Point mutations in a nanobody directed at an Exiguobacterium HEAT repeat protein

The starting design is a 118-residue nanobody (VHH) that sits against a largely helical surface of its target, a HEAT repeat domain-containing protein from Exiguobacterium. All structures are computed, and each stated effect on binding reflects a model's assessment of the interface, with nothing measured. Numbering runs sequentially along each chain and follows no antibody scheme.

Target: MDIREVLSGGDLRSIGHVDAVVAYVGNDPDRFSELMTGLTDDRPVVRMRSADAMEKVTRRHPKLLRAHQASLFEQLQIATQQEVRWHLAQLMPRMTWTEEEASGIVHVLTDWIDTETSAIVIVNALQAMFDLSAVHPRFHDELKALLESQLETGSPAVKSRSKKLLQKL

Starting design: QVQLVESGGGLVQPGGSLRLSCVDSRSLQDYIVSNWYRQAPGKERELVAALYLSDITEYADSVKGRFTISRDNAKNTVYLQMRDLKPEDTAVYYCNLQPLDEDEESPWGQGTQVTVSS

Backbone model:
């Protein structure tokens, strides 16, 4: 299977193309590395579908991410496509980070919350910070203040997620 | 409660054109994808066109090159421009906006009837 060509768009694609790639990759580290190359493909649809497939694969097989932590953090810092951003946010808590690395991730996610126009990116950034704060408690107070701020200024979707996360803190 | 309003359907001759509209009260940037579906009599609802948040578009093979999905974020409106209409395009057309939360319902409107007949 040529992963990036299977994920290429232009035609109506059911979720089944991503599902076929997810099944093909499975728990195979070499196939996962091939999938990761899709995050930097010149075609936006391949970047979107690669990020989606990576998120689905790593729900079951998060250990596949271990070999790629530095690369994934680099992608988090440079990504501009909204679908790539929110899937990368979902991946961050699936890896084990040092306090310094987690601080770098939180900085990027906080910047997205200030600058993004998509509630989907903002909601996933907040969720990622919440999940990271469970392992890195130093971020708890910063996250609480941020969530309270979003209750005042966020879109309806952001307010709803912020309320749910505050209740769980 | 979010309510979708589809409009722009009607009776048209083969080869004709229509533009469907779908208006929503929420920002289109709060949805991961904006879809047009259709349902012909006695058939299951089928996906016709998709417009993703980053403006990627996808189409069913049966409509590719004839239909164009687009949006106007300022008006919270999704469009389906249909050209070179054929009798097999006769259906009720529905828009469907998928939210991020998988558990959040994606509401359906009443749809708009498109009838292509000589």
């Amino acid at each position: 299977m040529d992963i990036r060509e299977v994920l290429s768009g232009g035609d109506l694609r059911s979720i089944g193309h991503v599902d076929a790639v997810v099944a093909y990759v499975g728990n195979d580290p070499d196939r996962f590395s091939e999938l990761m190359t899709g995050l930097t493909d010149d075609r936006p649809v391949v970047r979107m579908r690669s990020a989606d497939a990576m998120e689905k694969v790593t729900r079951r097989h998060p250990k596949l991410l271990r070999a790629h932590q530095a690369s994934l953090f680099e992608q988090l810092q440079i990504a501009t496509q909204q679908e790539v951003r929110w899937h990368l946010a979902q991946l961050m808590p699936r890896m084990t980070w040092t306090e310094e690395e987690a601080s770098g991730i939180v900085h990027v996610l906080t910047d997205w919350i200030d600058t993004e126009t998509s509630a989907i990116v903002i909601v996933n950034a907040l969720q990622a910070m919440f999940d990271l704060s469970a392992v890195h408690p130093r971020f708890h107070d910063e996250l609480k203040a941020l969530l309270e701020s979003q209750l005042e200024t966020g879109s309806p979707a952001v307010k709803s997620r912020s309320k749910k996360l505050l209740q769980k803190l | 409660q979010v309510q979708l309003v589809e409009s722009g359907g009607g009776l048209v001759q083969p080869g004709g054109s229509l533009r469907l509209s779908c208006v929503d009260s929420r920002s289109l940037q709060d949805y991961i994808v904006s879809n047009w579906y259709r349902q012909a009599p006695g058939k299951e609802r089928e996906l016709v066109a998709a417009l993703y948040l980053s403006d990627i578009t996808e189409y069913a093979d049966s409509v590719k090159g004839r239909f164009t999905i687009s949006r106007d974020n300022a008006k919270n409106t999704v469009y389906l421009q249909m050209r070179d209409l054929k009798p097999e395009d006769t259906a009720v057309y529905y828009c469907n906006l998928q939210p991020l939360d998988e558990d959040e319902e994606s509401p359906w409107g009443q749809g708009t009837q498109v009838t292509v007949s000589s």

CDR2 supplies many of the contacts. Its Y52 and I56 rest on target M48, L53 and S54 hydrogen-bond to target E83, and E58 forms a salt bridge with target R49. In CDR1, Q29 hydrogen-bonds to target T117 and I32 lies against target W86 and I120. In CDR3, L100 meets target I120 and V123, and E102 pairs with target R59. Framework residues L47 and K64 contact target L12 and D11, respectively.

All mutations are in the binder. Each mutant is compared with the parent sequence, meaning the best design up to that point.

Mutant 1. L53F enlarges a CDR2 leucine that rests on target Q82 and makes a backbone hydrogen bond to target E83. The predicted verdict is a large loss. The mutant cannot be placed reliably on the target, so its contacts are unknown, although the ring may be too bulky for this site. The parent sequence is unchanged.

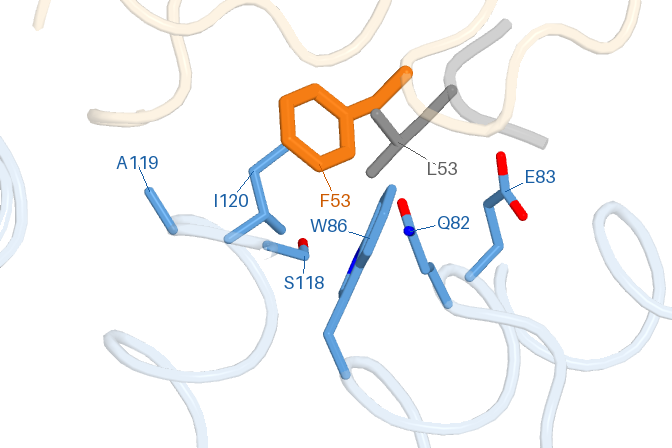
L53F is shown near target Q82, E83 and W86, with the old side chain gray, the new one orange and target residues blue, as in all close-ups. These views use one predicted model apiece and draw its polar contacts as dashes; the text counts only contacts that most of the models share.

Mutant 2. S54D puts a carboxylate in place of a CDR2 serine that hydrogen-bonds to target E83 through both side chain and backbone. Under S54D, modelled binding is far worse, and the mutation is dropped. No dependable binding mode emerges. Aspartate probably fails to replace the small hydroxyl donor and also brings negative charge next to the glutamate.

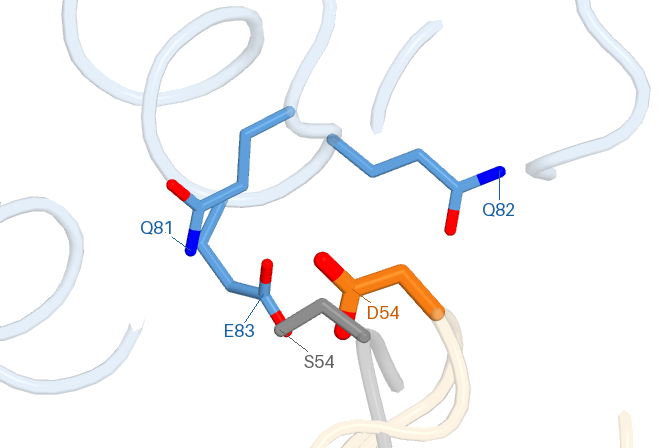
S54D is shown beside target Q81, Q82 and E83.

Mutant 3. L100Y replaces the CDR3 leucine lying against target I120 and V123. There is reason to expect that it makes binding stronger. Y100 keeps the I120 contact, gives up V123 and hydrogen-bonds to target Q90 and N124. Tyrosine seems to suit a nonpolar patch bordered by amides, offering a ring to the patch and a hydroxyl to its edge. This mutant becomes the parent sequence.

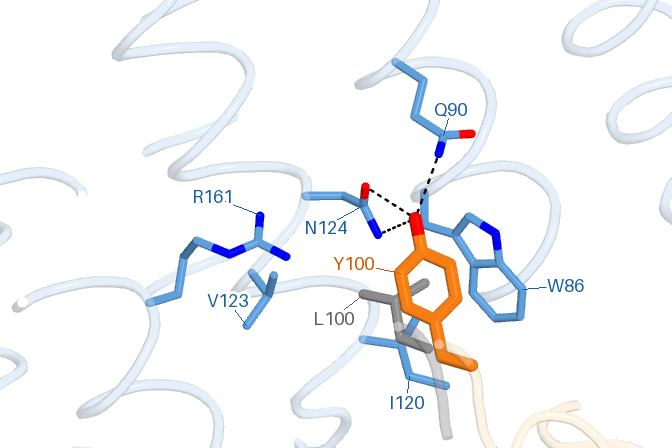
L100Y is shown among target W86, Q90, I120, V123 and N124.

Mutant 4. L53S shortens the leucine, which in the new parent sequence touches target W86 as well as Q82. Bearing this substitution, the binder is predicted to bind less strongly, so leucine stays. S53 hydrogen-bonds to Q82 and retains the W86 contact and the backbone bond to target E83. However, binder Q29 loses target T117, and binder I56 loses target V45. The new polar bond apparently does not make up for leucine's nonpolar bulk and the neighboring contacts.

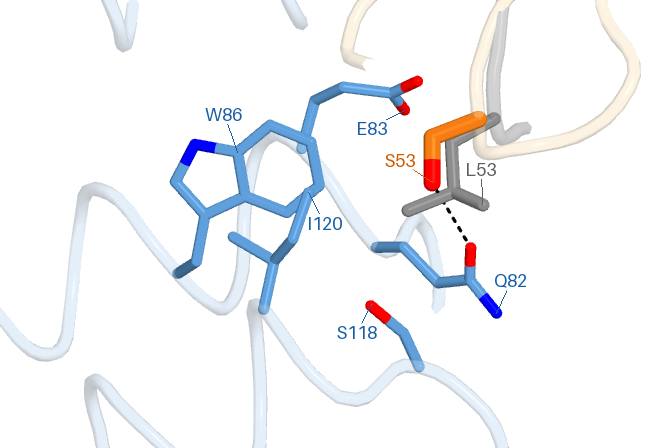
L53S is shown with target Q82, E83 and W86.

Mutant 5. L53F is now tested alongside Y100, replacing the leucine that contacts target Q82, W86 and E83. The computed verdict is a large loss, and the mutation is discarded. F53 keeps those contacts and adds target S118 and I120, but binder Q29 separates from target T117. The ring may gain its extra contacts by disturbing the fit of the adjacent CDR1.

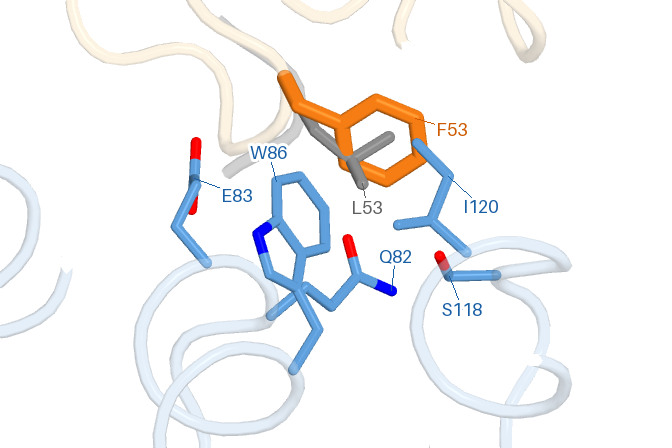
L53F is shown with target Q82, E83, W86, S118 and I120.

Mutant 6. Y52H exchanges the CDR2 tyrosine resting on target M48 for a smaller, more polar ring. Under Y52H, predicted binding is worse, and tyrosine is retained. H52 still touches M48, so the contacts alone do not explain the difference. The larger ring may cover the methionine better.

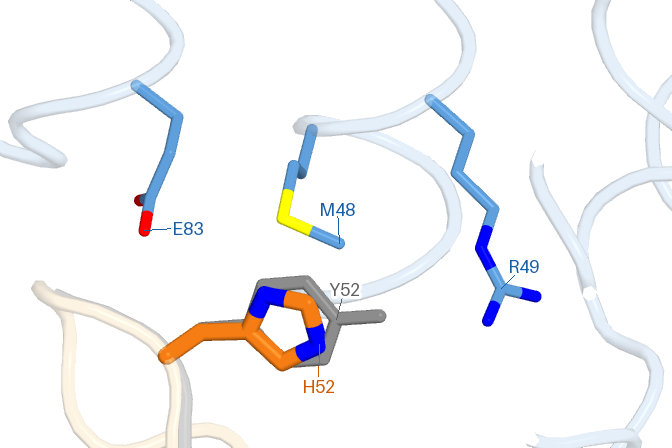
Y52H is shown near target M48, R49 and E83.

Mutant 7. Y52S removes the ring from the same contact with target M48. This is expected to make binding much weaker, and it is not carried forward. S52 leaves M48 and hydrogen-bonds to target E83. Binder I56 and E58 gain contacts around target D11 and L12, while binder L47 loses L12 and the salt bridge from E58 to target R49 breaks. Together with Y52H, this suggests that a large ring helps seat CDR2.

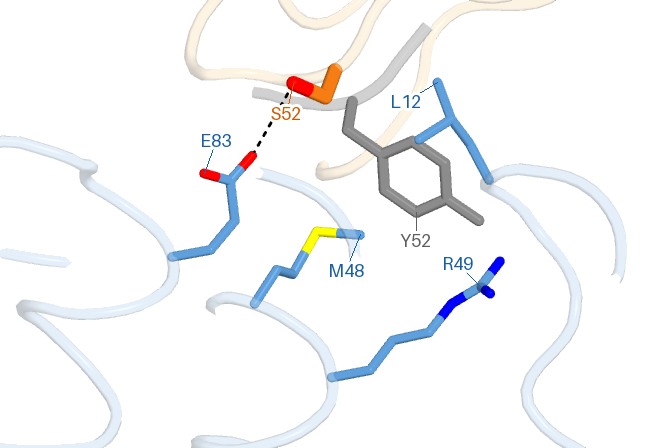
Y52S is shown with target L12, M48, R49 and E83.

Mutant 8. L53A trims the leucine against target Q82 and W86 to a methyl group. Bearing L53A, the binder binds less strongly in the model, and the parent sequence stands. A53 keeps W86 and the backbone bond to target E83 but loses Q82, and binder Q29 again parts from target T117. Since smaller and larger residues both disrupt that pairing, leucine's size and shape probably help position the two loops.

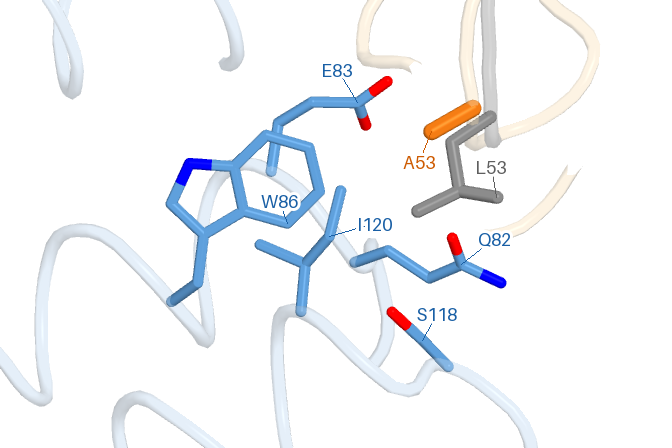
L53A is shown with target Q82, E83 and W86.

Mutant 9. I56P introduces proline at a CDR2 isoleucine that lies across target P44, V45 and M48. The predicted verdict is a gain. P56 touches only P44, while binder S54 acquires a hydrogen bond to target Q81. Proline restricts the backbone and may hold the loop in a shape that favors this bond, outweighing the lost packing. The parent sequence now carries I56P+L100Y.

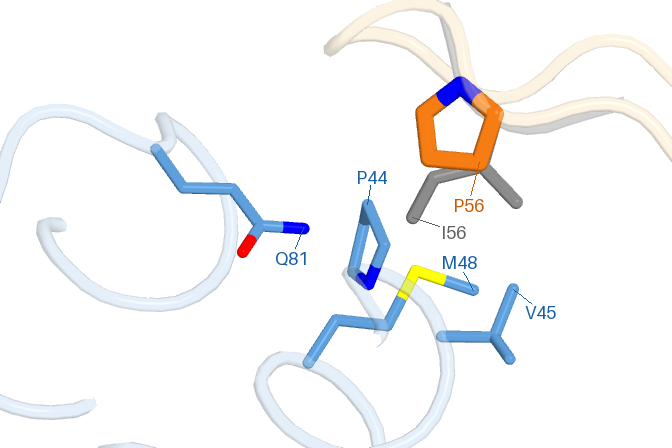
I56P is shown with target P44, V45, M48 and Q81.

Mutant 10. A50L enlarges a CDR2 alanine that only grazes target L12. Under A50L, computed binding is worse, so alanine is kept. L50 does pack against L12, which leaves the decline unexplained by its contacts. The added bulk may crowd a region where binder L47 already meets that leucine.

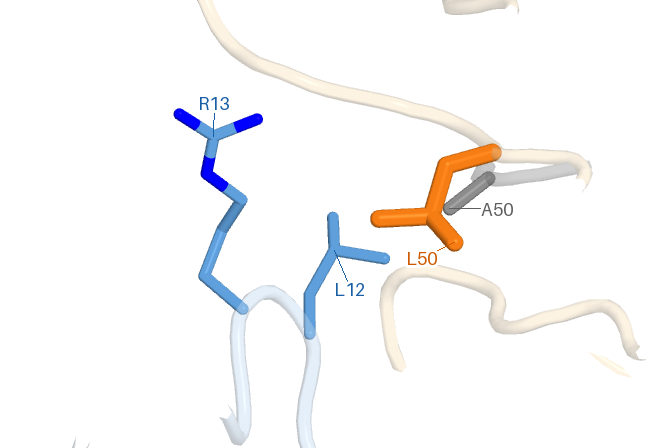
A50L is shown beside target L12 and R13.

Mutant 11. Y31W replaces a CDR1 tyrosine in marginal contact with target I120. There is reason to expect that it weakens binding, and it is set aside. W31 is just as peripheral, so the larger ring adds no evident contact, and the cause of the loss is unclear.

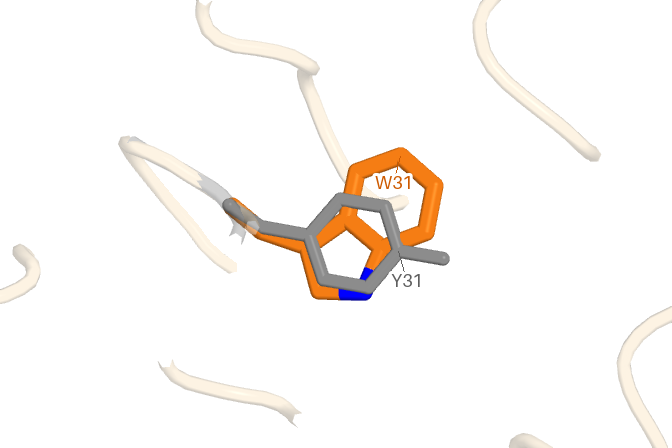
Y31W is shown with no target residue near enough to draw.

Mutant 12. Q29F replaces the CDR1 glutamine that both touches and hydrogen-bonds to target T117. With this substitution, the binder is predicted to bind less strongly, and glutamine remains. F29 lies against target T117 and S118 but cannot form the side-chain hydrogen bond. This hydroxyl-bearing loop probably prefers a polar partner.

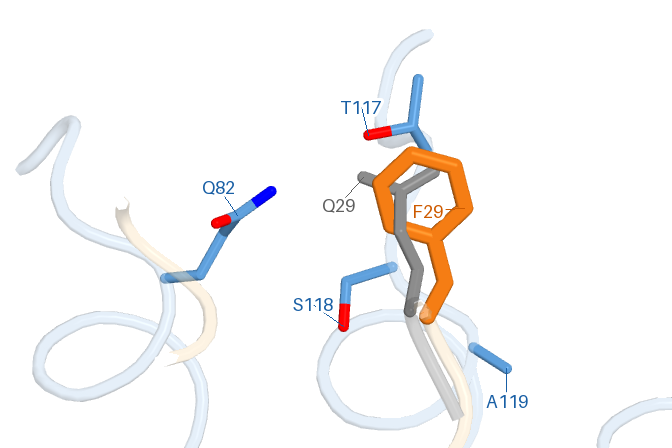
Q29F is shown near target T117, S118 and A119.

Mutant 13. L53F is applied to the parent sequence containing P56, where leucine still contacts target Q82, W86 and E83. The modelled verdict is a large loss, and leucine is kept. The mutant has no reliable placement. A similar result in each background suggests that the site itself accommodates phenylalanine poorly.

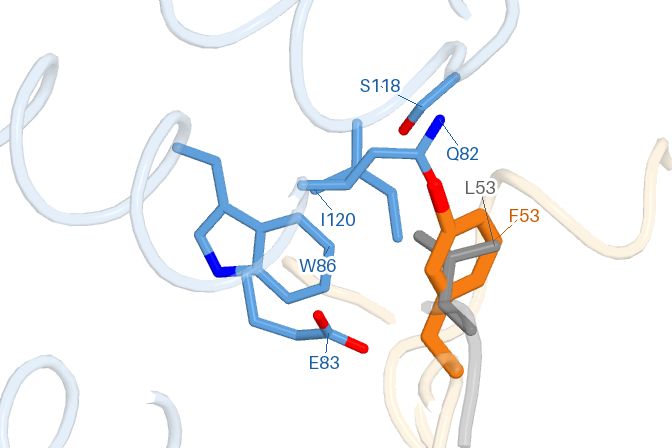
L53F is shown with target Q82, E83, W86, S118 and I120.

Mutant 14. S54F replaces the serine that now hydrogen-bonds to both target Q81 and E83. Under S54F, predicted binding is far worse, and the mutation is rejected. The model finds no convincing arrangement of the complex. Like aspartate, phenylalanine is larger than serine and lacks its hydroxyl, suggesting that this site needs a small donor.

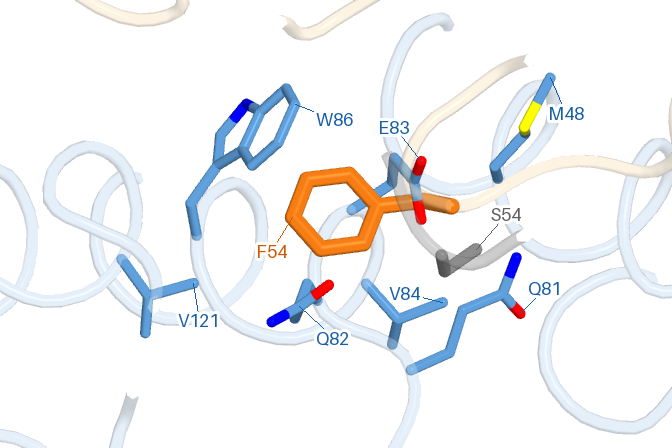
S54F is overlaid on the parent sequence's pose, among target M48, Q81, E83 and W86.

Mutant 15. Y100D replaces the tyrosine that rests on target W86 and I120 and hydrogen-bonds to target Q90 and N124. It is expected to make binding much weaker, so tyrosine stays. No trustworthy complex is obtained. Aspartate is probably too short to reach the amides, and it puts charge on a patch that accommodates nonpolar leucine or the tyrosine ring.

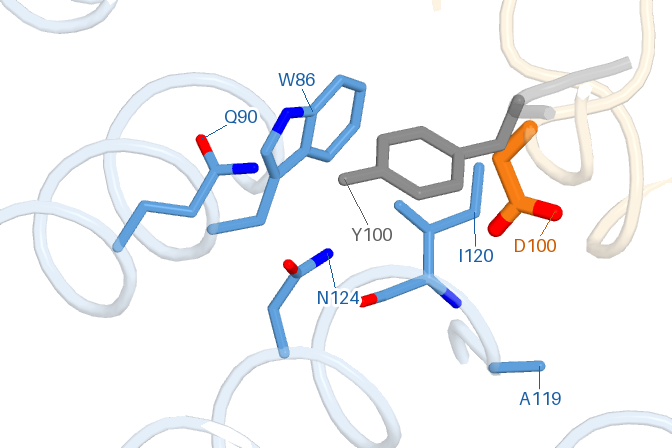
Y100D is overlaid on the parent sequence's pose, near target W86, Q90, I120 and N124.

The best design overall is I56P+L100Y. Its interface is modelled with confidence, and its predicted binding is far better than that of the starting design.

Final design: QVQLVESGGGLVQPGGSLRLSCVDSRSLQDYIVSNWYRQAPGKERELVAALYLSDPTEYADSVKGRFTISRDNAKNTVYLQMRDLKPEDTAVYYCNLQPYDEDEESPWGQGTQVTVSS

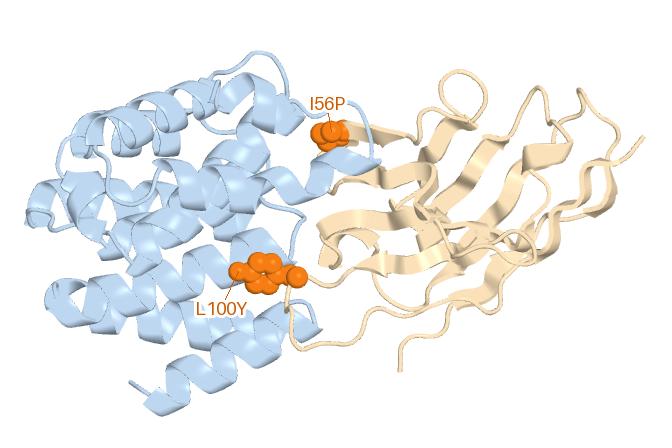
The final complex is shown with the target pale blue, the binder pale orange and the side chains that differ from the start as orange spheres.

Against this target, the predictions favor an interface carried by CDR2 and binder position 100. Tyrosine at 100 covers target W86 and I120 while reaching Q90 and N124. In CDR2, they favor tyrosine at 52 over target M48, leucine at 53 against target Q82 and W86, a small hydroxyl at 54 for target Q81 and E83, and proline at 56 beside target P44. Glutamine at 29 supplies a polar partner for target T117. The salt bridge from binder E58 to target R49 is present in the final design but is not tested directly.

The predictions disfavor aspartate at binder positions 54 and 100, phenylalanine at 29, 53 and 54, smaller residues at 52 and 53, and the added bulk tried at 31 and 50. Extra contacts at one position are a poor guide, especially when neighboring residues lose theirs.